Interviewer: The target is a MOSC domain-containing protein from Hyphomicrobiales, possibly just one domain. What is its site like?

Designer: Mostly loops, with some helix and strand, and rich in lysine and arginine.

Interviewer: The target's sequence is: MTAIAKIISLASFPVKGLSPHPWRTVDLECGETFPFDRQYAVENGPSGFDPASPTHISKMRFIVLARFAELARLQSAFDPETHTLSLYENGKLVCSGDLTKNEGCKAIEAFFDETMRDQLSGPAKVLHAAGHSFSDLSSKRVHLVNAETVRAVGKEMGMDLDPLRFRANLIVEGLPAFAELEWADKKISCGDVNFRFHKRTKRCAAVDVNPATAERDTKITNHLYNTHGHMDLGIYLEVLSDGTLNVGDVIEAH

The starting minibinder, 63 residues long, is: MTLEEVEELQEDAEDVLNFFDNFMIYNKSASGPAMAAIFVAYGQVFRLIERLAQEERRLRRRQ

Backbone model:
């Protein structure tokens, strides 16, 4: 039976742990992540990352929501043309830096060193390496969340859950809740883009941070485990072909 | 070991770290011996991830 889902949101997260960058249209490349997805990260003390020979580094070595809920108080804007990162708190610009320049990176690093001094394990450092993504996976995938699954989990918990908690590249609707978790053996496509199901997304404490308030106002992972016997919400997909995605496009799973 | 196998092990190790991290966030009042055991296990998984990163680097240099 063919499952049909409509894309309602496309987003990348250019700096790990920081705000999404929304897209109306995006070009995916075979074997790659979503464009501009976690292309930068802020190291929390020396991690051993070598930009000349990039490898997977645990998310716990970075400034991330799982450890620092207060990160959600910052809104960030990333300019894909210049790679300038602007940080806002309560609508006011508090820091800005061109991440392609040493001075810009130092401005962002100094901001975190100053504002999070007592919480960091060591100096903040902006990391980047050509062709590397600081995603939670060592492999290059895109992340899909079903809005009906989020609503169903929210209903089970008596809450209205914001899908932004789950930090997806694609948010879709039109599927029954939880249907996407069973796509392992399906042929998945959207226009010219073919996908392969990689794995379910196991959630961590980052999803418990309310993106509007920066508070850990819930225990989503505990709820998922107690109610469903797992901690999964969303799926990772491997991109098998080049193509364009648009908000409003239809994903089919056969 | 292939690069794919290293990546799968890295993903498995991160899942274990996630489990321990969630536990530590929500069980700060757990007993001293239980929390100490969890910290030891947590540290061992970090060391495993570092060793996997070294193997990943070795494999990518061959590409």
């Amino acid at each position: 039976m063919t499952a049909i889902a409509k894309i309602i949101s496309l987003a990348s997260f250019p700096v790990k742990g920081l705000s999404p960058h929304p897209w109306r249209t995006v070009d995916l490349e075979c074997g790659e992540t979503f464009p501009f997805d976690r292309q930068y990260a802020v190291e929390n003390g020396p991690s051993g990352f070598d930009p000349a020979s990039p490898t997977h580094i645990s998310k716990m070595r970075f400034i991330v929501l799982a450890r620092f809920a207060e990160l959600a108080r910052l809104q960030s804007a990333f300019d894909p043309e210049t790679h300038t990162l602007s940080l806002y708190e309560n609508g006011k610009l508090v820091c800005s830096g061109d991440l392609t320049k040493n001075e810009g990176c130092k401005a962002i690093e100094a901001f975190f060193d100053e504002t999070m001094r007592d919480q960091l394990s060591g100096p903040a450092k902006v990391l980047h390496a050509a062709g590397h993504s600081f995603s939670d996976l060592s492999s290059k995938r895109v992340h899909l969340v079903n809005a009906e699954t989020v609503r169903a989990v929210g209903k089970e918990m008596g809450m209205d859950l914001d899908p932004l908690r789950f930090r997806a590249n694609l948010i879709v609707e039109g599927l029954p809740a939880f249907a996407e978790l069973e796509w392992a053996d399906k042929k998945i496509s959207c226009g010219d883009v073919n996908f392969r199901f990689h794995k379910r997304t196991k959630r961590c404490a980052a999803v418990d941070v309310n993106p509007a308030t920066a508070e850990r106002d819930t225990k989503i992972t505990n709820h998922l485990y107690n109610t469903h016997g797992h901690m999964d919400l969303g799926i990772y997909l491997e991109v098998l072909s080049d193509g364009t995605l648009n908000v409003g496009d239809v994903i089919e799973a056969h | 070991m292939t690069l794919e196998e290293v990546e799968e092990l890295q993903e498995d190790a991160e899942d274990v770290l996630n489990f321990f991290d969630n536990f530590m966030i929500y069980n700060k009042s757990a007993s001293g011996p239980a929390m100490a055991a969890i910290f030891v296990a947590y540290g061992q998984v970090f060391r495993l991830i570092e060793r996997l990163a070294q193997e990943e680097r070795r494999l990518r240099r061959r590409q």

Designer: Every structure and outcome here is a computer prediction, not a measurement.

Interviewer: Rate the binder swaps p.Glu7Leu + p.Asn22Leu as positive, negative or null for affinity.

Designer: Positive, the prediction says, so this variant becomes the reference, the design that subsequent swaps build on. Both sit in helix 1. Leu7 keeps a backbone hydrogen bond to target Ser138, while Leu22 trades a hydrogen bond for packing against target Ala205, Thr221 and Met231. That patch plausibly suits a hydrophobic side chain, though neither swap is isolated.

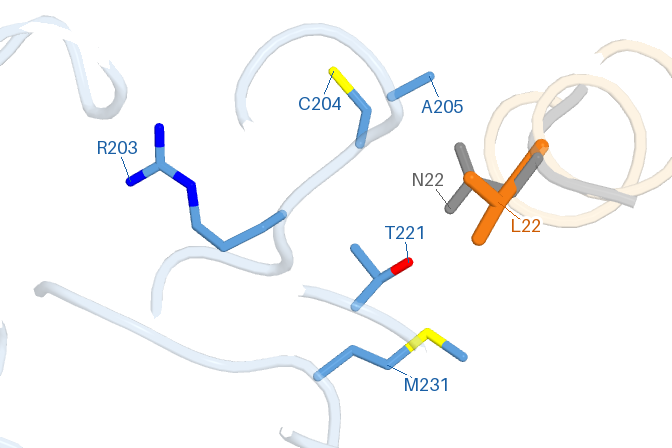
Binder p.Asn22Leu, old side chain gray and new orange, with target Ala205, Thr221 and Met231 in blue. Dashes in these pictures mark polar contacts in a single prediction; the description keeps to bonds found in a majority of the models.

Interviewer: Tell me whether p.Glu14Asp + p.Glu56Ile affects binding.

Designer: It seems to: predicted binding weakens sharply. The shorter Asp14 in helix 1 still bonds to target His56 but loses target Ser58. In helix 2, Ile56 gives up glutamate's hold on target Thr55 and the His56 backbone. Either loss could matter.

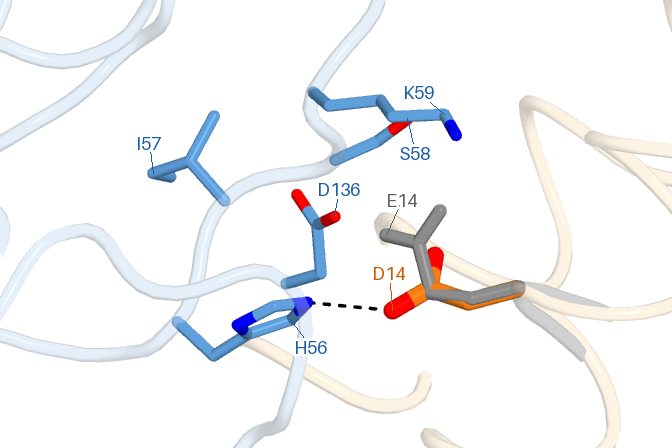
Binder p.Glu14Asp beside target His56 and Ser58.

Interviewer: Categorise p.Asp21Tyr: affinity-enhancing, affinity-reducing or affinity-neutral.

Designer: Affinity-enhancing, as modelled, and the new reference. This helix 1 position loses its salt bridge to target Arg67 but stays against target Met60, which an aromatic ring may cover better.

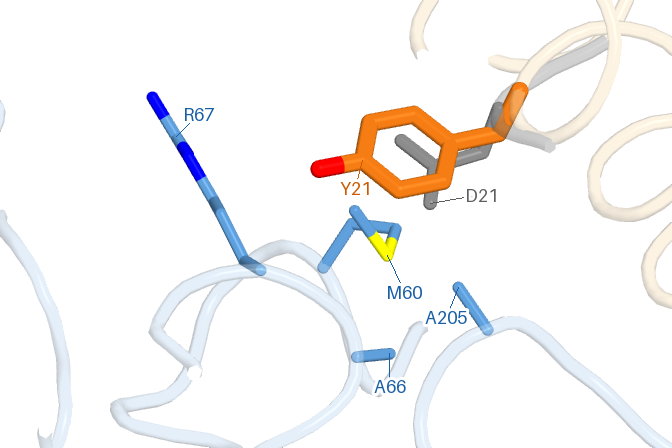
Binder p.Asp21Tyr near target Met60 and Arg67.

Interviewer: What does p.Glu14Met + p.Arg60Lys do to affinity?

Designer: Lowers it greatly, in the prediction. Lys60 in helix 2 gains a hydrogen bond to the backbone of target Pro54, but Met14 cannot reproduce glutamate's bonds to target His56 and Ser58, probably the larger effect.

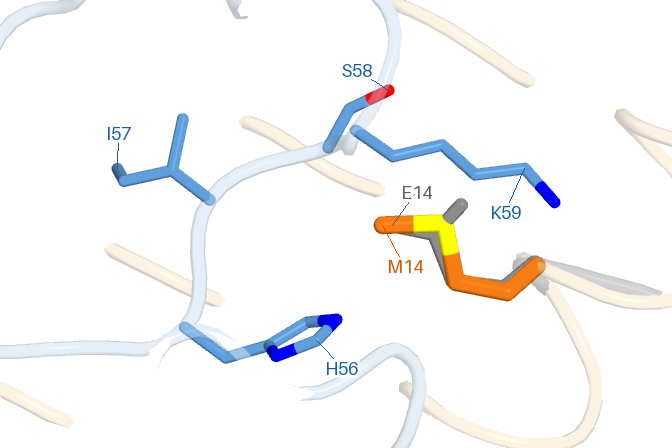
Binder p.Glu14Met with target His56 and Ser58.

Interviewer: Would p.Tyr26His + p.Glu56Lys strengthen the grip?

Designer: No, the computed grip is far weaker. The swaps remove helix 1's tyrosine bond to target Asp208 and helix 2's glutamate bond to target His56. The variant's placement is too uncertain to say what replaces them.

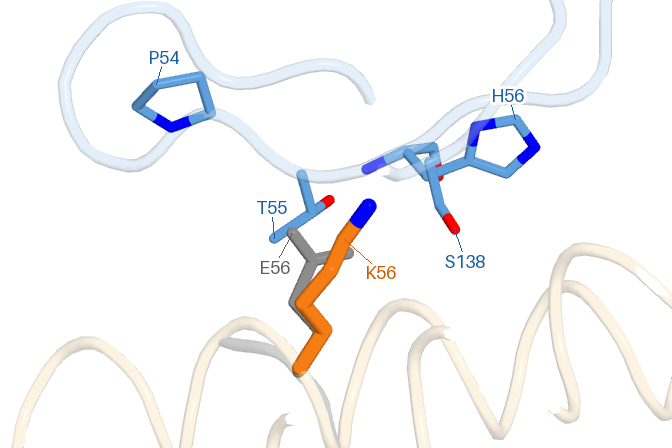
Binder p.Glu56Lys, overlaid on the reference pose, near target Thr55 and His56.

Interviewer: How would you rate p.Tyr21Phe + p.Glu56Asn?

Designer: Strongly negative, by prediction. Phe21 lacks the hydroxyl of the tyrosine beside target Met60, and Asn56 is shorter than glutamate and uncharged. With no reliable pose, contacts cannot explain the drop.

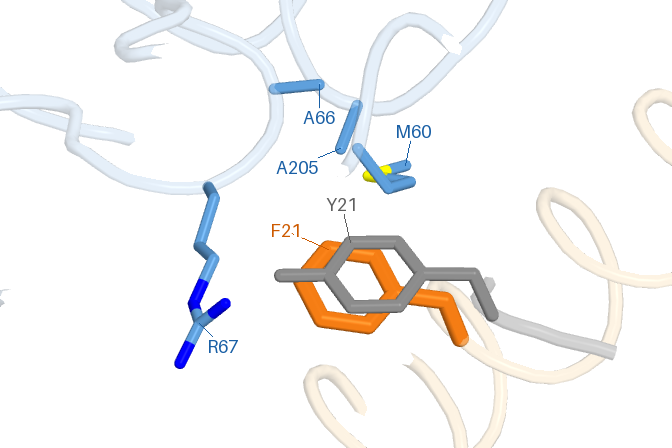
Binder p.Tyr21Phe near target Met60, Ala66 and Arg67.

Interviewer: Does p.Glu11Gln + p.Tyr26Ser affect binding?

Designer: Apparently: modelled binding weakens greatly. In helix 1, Gln11 and the unchanged Asp15 both lose salt bridges to target Lys199, while Ser26 no longer reaches target Asp208 or Lys219. Both charge and reach may contribute.

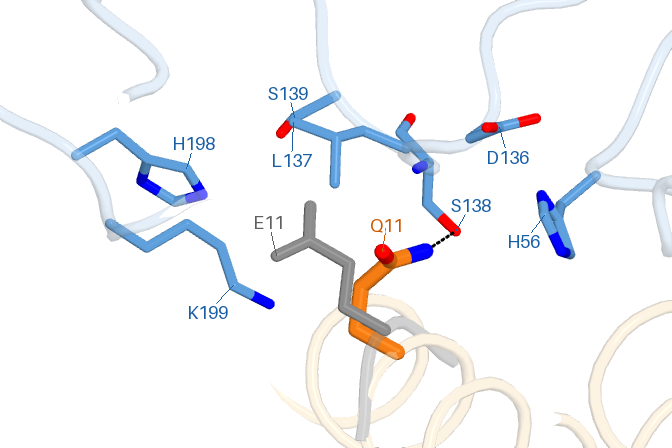
Binder p.Glu11Gln among target Ser138, His198 and Lys199.

Interviewer: Categorise p.Phe19Ala.

Designer: Affinity-neutral, as computed, so the reference stands. This helix 1 phenylalanine only grazes target Met231, so alanine presumably forfeits little.

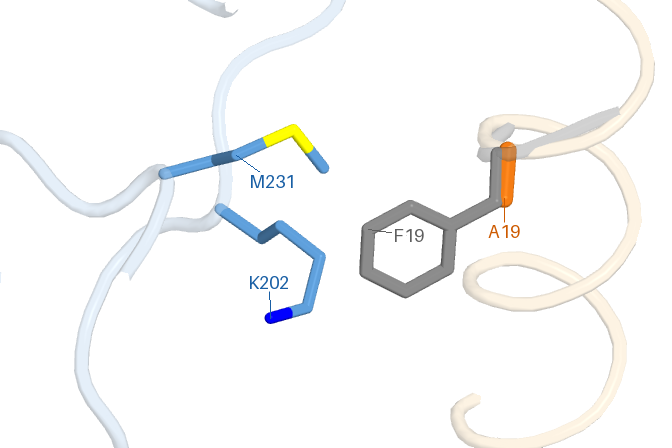
Binder p.Phe19Ala near target Lys202 and Met231.

Interviewer: What does p.Leu7Tyr + p.Glu50Gln do to affinity?

Designer: Nothing meaningful; predicted affinity holds steady, and neither swap is kept. Tyr7 lies against target Ser138 and Ser139 without the backbone bond, and Gln50 in helix 2 drops the salt bridge to target Arg61. Those bonds may be dispensable, or offset by new contacts.

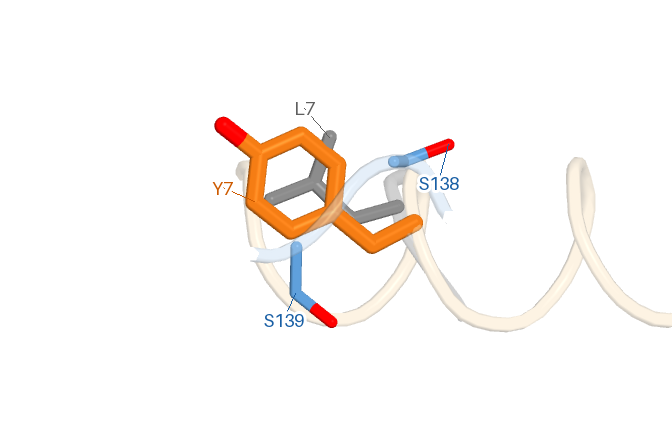
Binder p.Leu7Tyr beside target Ser138 and Ser139.

Interviewer: Would p.Ile49Asn strengthen the grip?

Designer: No, it is expected to weaken it. Ile49 in helix 2 only brushes target His56 and Ser58, yet with asparagine there, binder Glu14 loses contact with that histidine. The isoleucine may help position the glutamate.

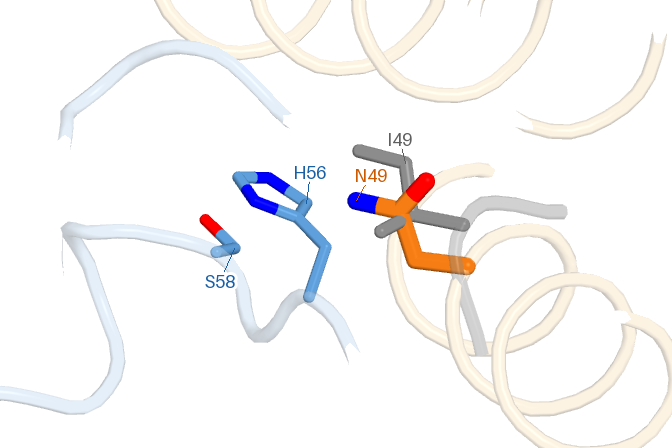
Binder p.Ile49Asn near target His56 and Ser58.

Interviewer: Rate p.Gln10Asn for affinity.

Designer: Negative, the model suggests. Asn10 in helix 1 still meets target His56 and Ser138, even adding a hydrogen bond to the histidine, while binder Arg57 loses one to the backbone of target Ser53. These contacts don't clearly explain the decline.

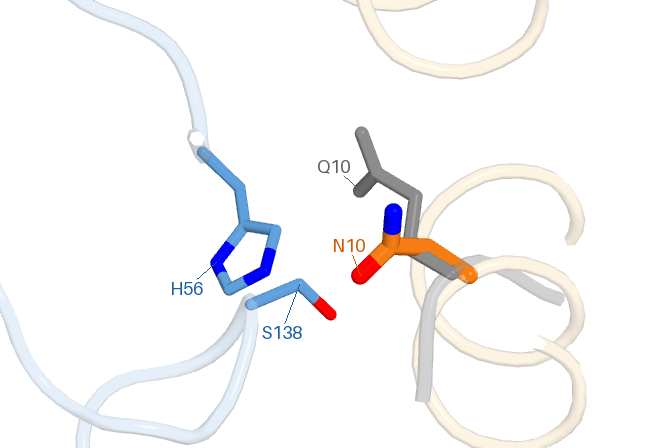
Binder p.Gln10Asn with target His56 and Ser138.

Interviewer: Tell me whether p.Ile25Leu + p.Phe46Met affects binding.

Designer: It seems to: predicted binding improves, making this the reference. Leu25 in helix 1 rests against target Arg216, which isoleucine hardly reached. Met46 in helix 2 keeps target Ser58 and Arg61 but leaves target Met60, which binder Leu17 now touches. The surfaces may fit more closely, through either swap or both.

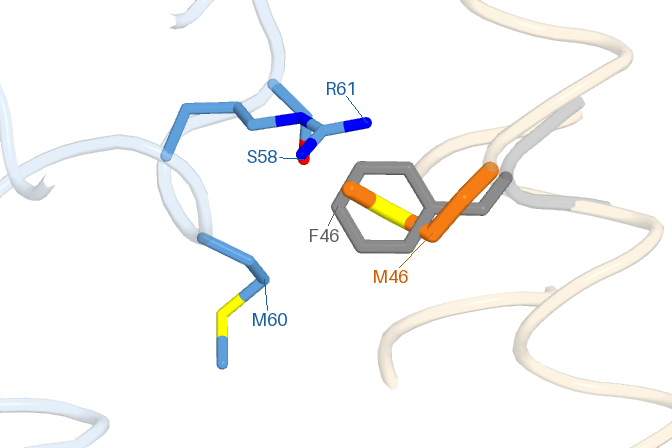
Binder p.Phe46Met beside target Ser58, Met60 and Arg61.

Interviewer: Which category fits p.Glu11Asp + p.Glu14Lys?

Designer: Affinity-reducing, as modelled. Asp11 retains the salt bridge to target Lys199 but loses bonds to target Ser139 and His198. Lys14 abandons target His56 and Ser58 for target Asp136. Glutamate's length and charge together seem to suit these positions.

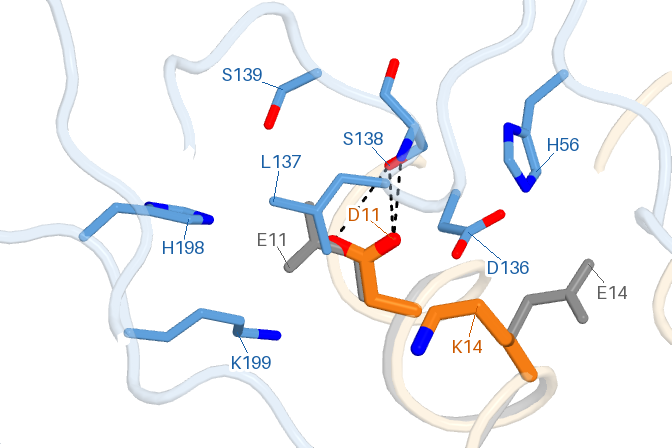
Binder p.Glu11Asp + p.Glu14Lys among target His56, Asp136 and Lys199.

Interviewer: What does p.Arg57Lys do to affinity?

Designer: Computed affinity holds steady, and the reference keeps arginine. In helix 2, lysine exchanges hydrogen bonds with target Ser53 and Thr55 for a salt bridge to target Asp50, apparently an even trade.

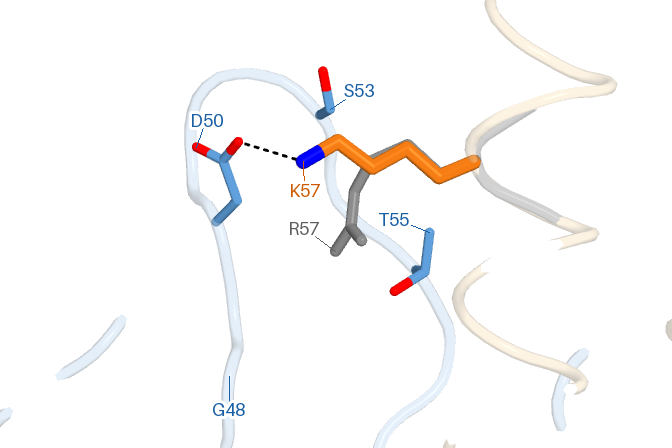
Binder p.Arg57Lys near target Asp50, Ser53 and Thr55.

Interviewer: Would p.Asp15Tyr + p.Met46Asp strengthen the grip?

Designer: No, the predicted grip weakens. Tyr15 leans on target Lys199 without the salt bridge, and Asp46 pairs with target Arg61 at the expense of methionine's packing. Binder Glu14 also loses target His56. The new charge pair seems insufficient compensation.

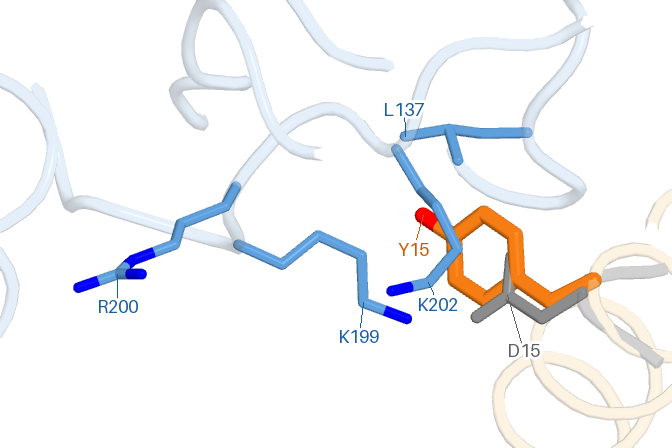
Binder p.Asp15Tyr beside target Lys199 and Lys202.

Interviewer: Rate p.Asn18Asp + p.Lys28Pro.

Designer: Null, by prediction, so neither is adopted. Asp18 in helix 1 trades a bond to the backbone of target Arg203 for a salt bridge to target Lys59, while binder Asp15 loses its own bridge; these may cancel. Binder position 28, in a loop, makes no lasting contact either way.

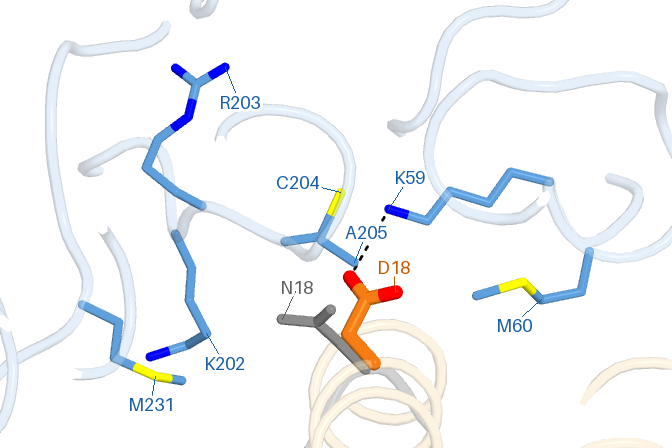
Binder p.Asn18Asp among target Lys59, Arg203 and Cys204.

Interviewer: Which design comes out best overall?

Designer: The one carrying p.Glu7Leu + p.Asp21Tyr + p.Asn22Leu + p.Ile25Leu + p.Phe46Met. Its predicted binding is far better than the start's, and its modelled interface is confident. Its sequence is: MTLEEVLELQEDAEDVLNFFYLFMLYNKSASGPAMAAIFVAYGQVMRLIERLAQEERRLRRRQ

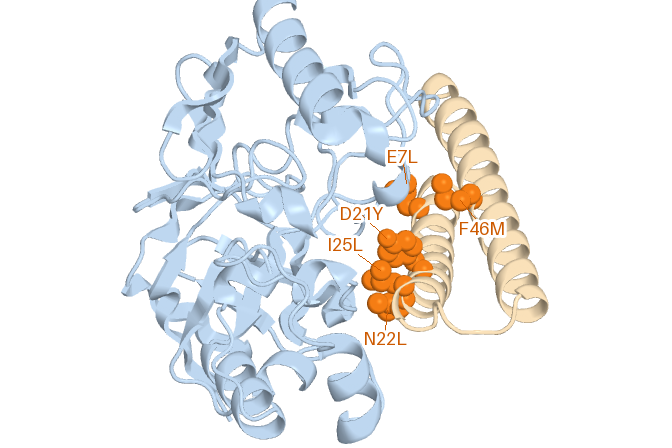
The whole final complex, target pale blue and binder pale orange, with side chains that differ from the start as orange spheres.

Interviewer: So what does this target want from a binder?

Designer: The predictions favor an acidic stretch on helix 1: Glu11 and Asp15 facing target Lys199, and Glu14 bonding to target His56 and Ser58. Further along, they favor bulky, largely hydrophobic side chains: Tyr21 on target Met60, Leu22 against target Ala205 and Met231, Leu25 along target Arg216, and Tyr26 reaching target Asp208. On helix 2, they favor nonpolar Met46 and Ile49 near target Ser58, Glu56 against target Thr55 and His56, and either arginine or lysine at 57.

They argue against shortening binder Gln10 or putting asparagine at binder position 49. Every variant replacing binder Glu11, Glu14, Tyr26 or Glu56 also fares worse, though always with a second swap, so those are best preserved even while their individual contributions remain inferred.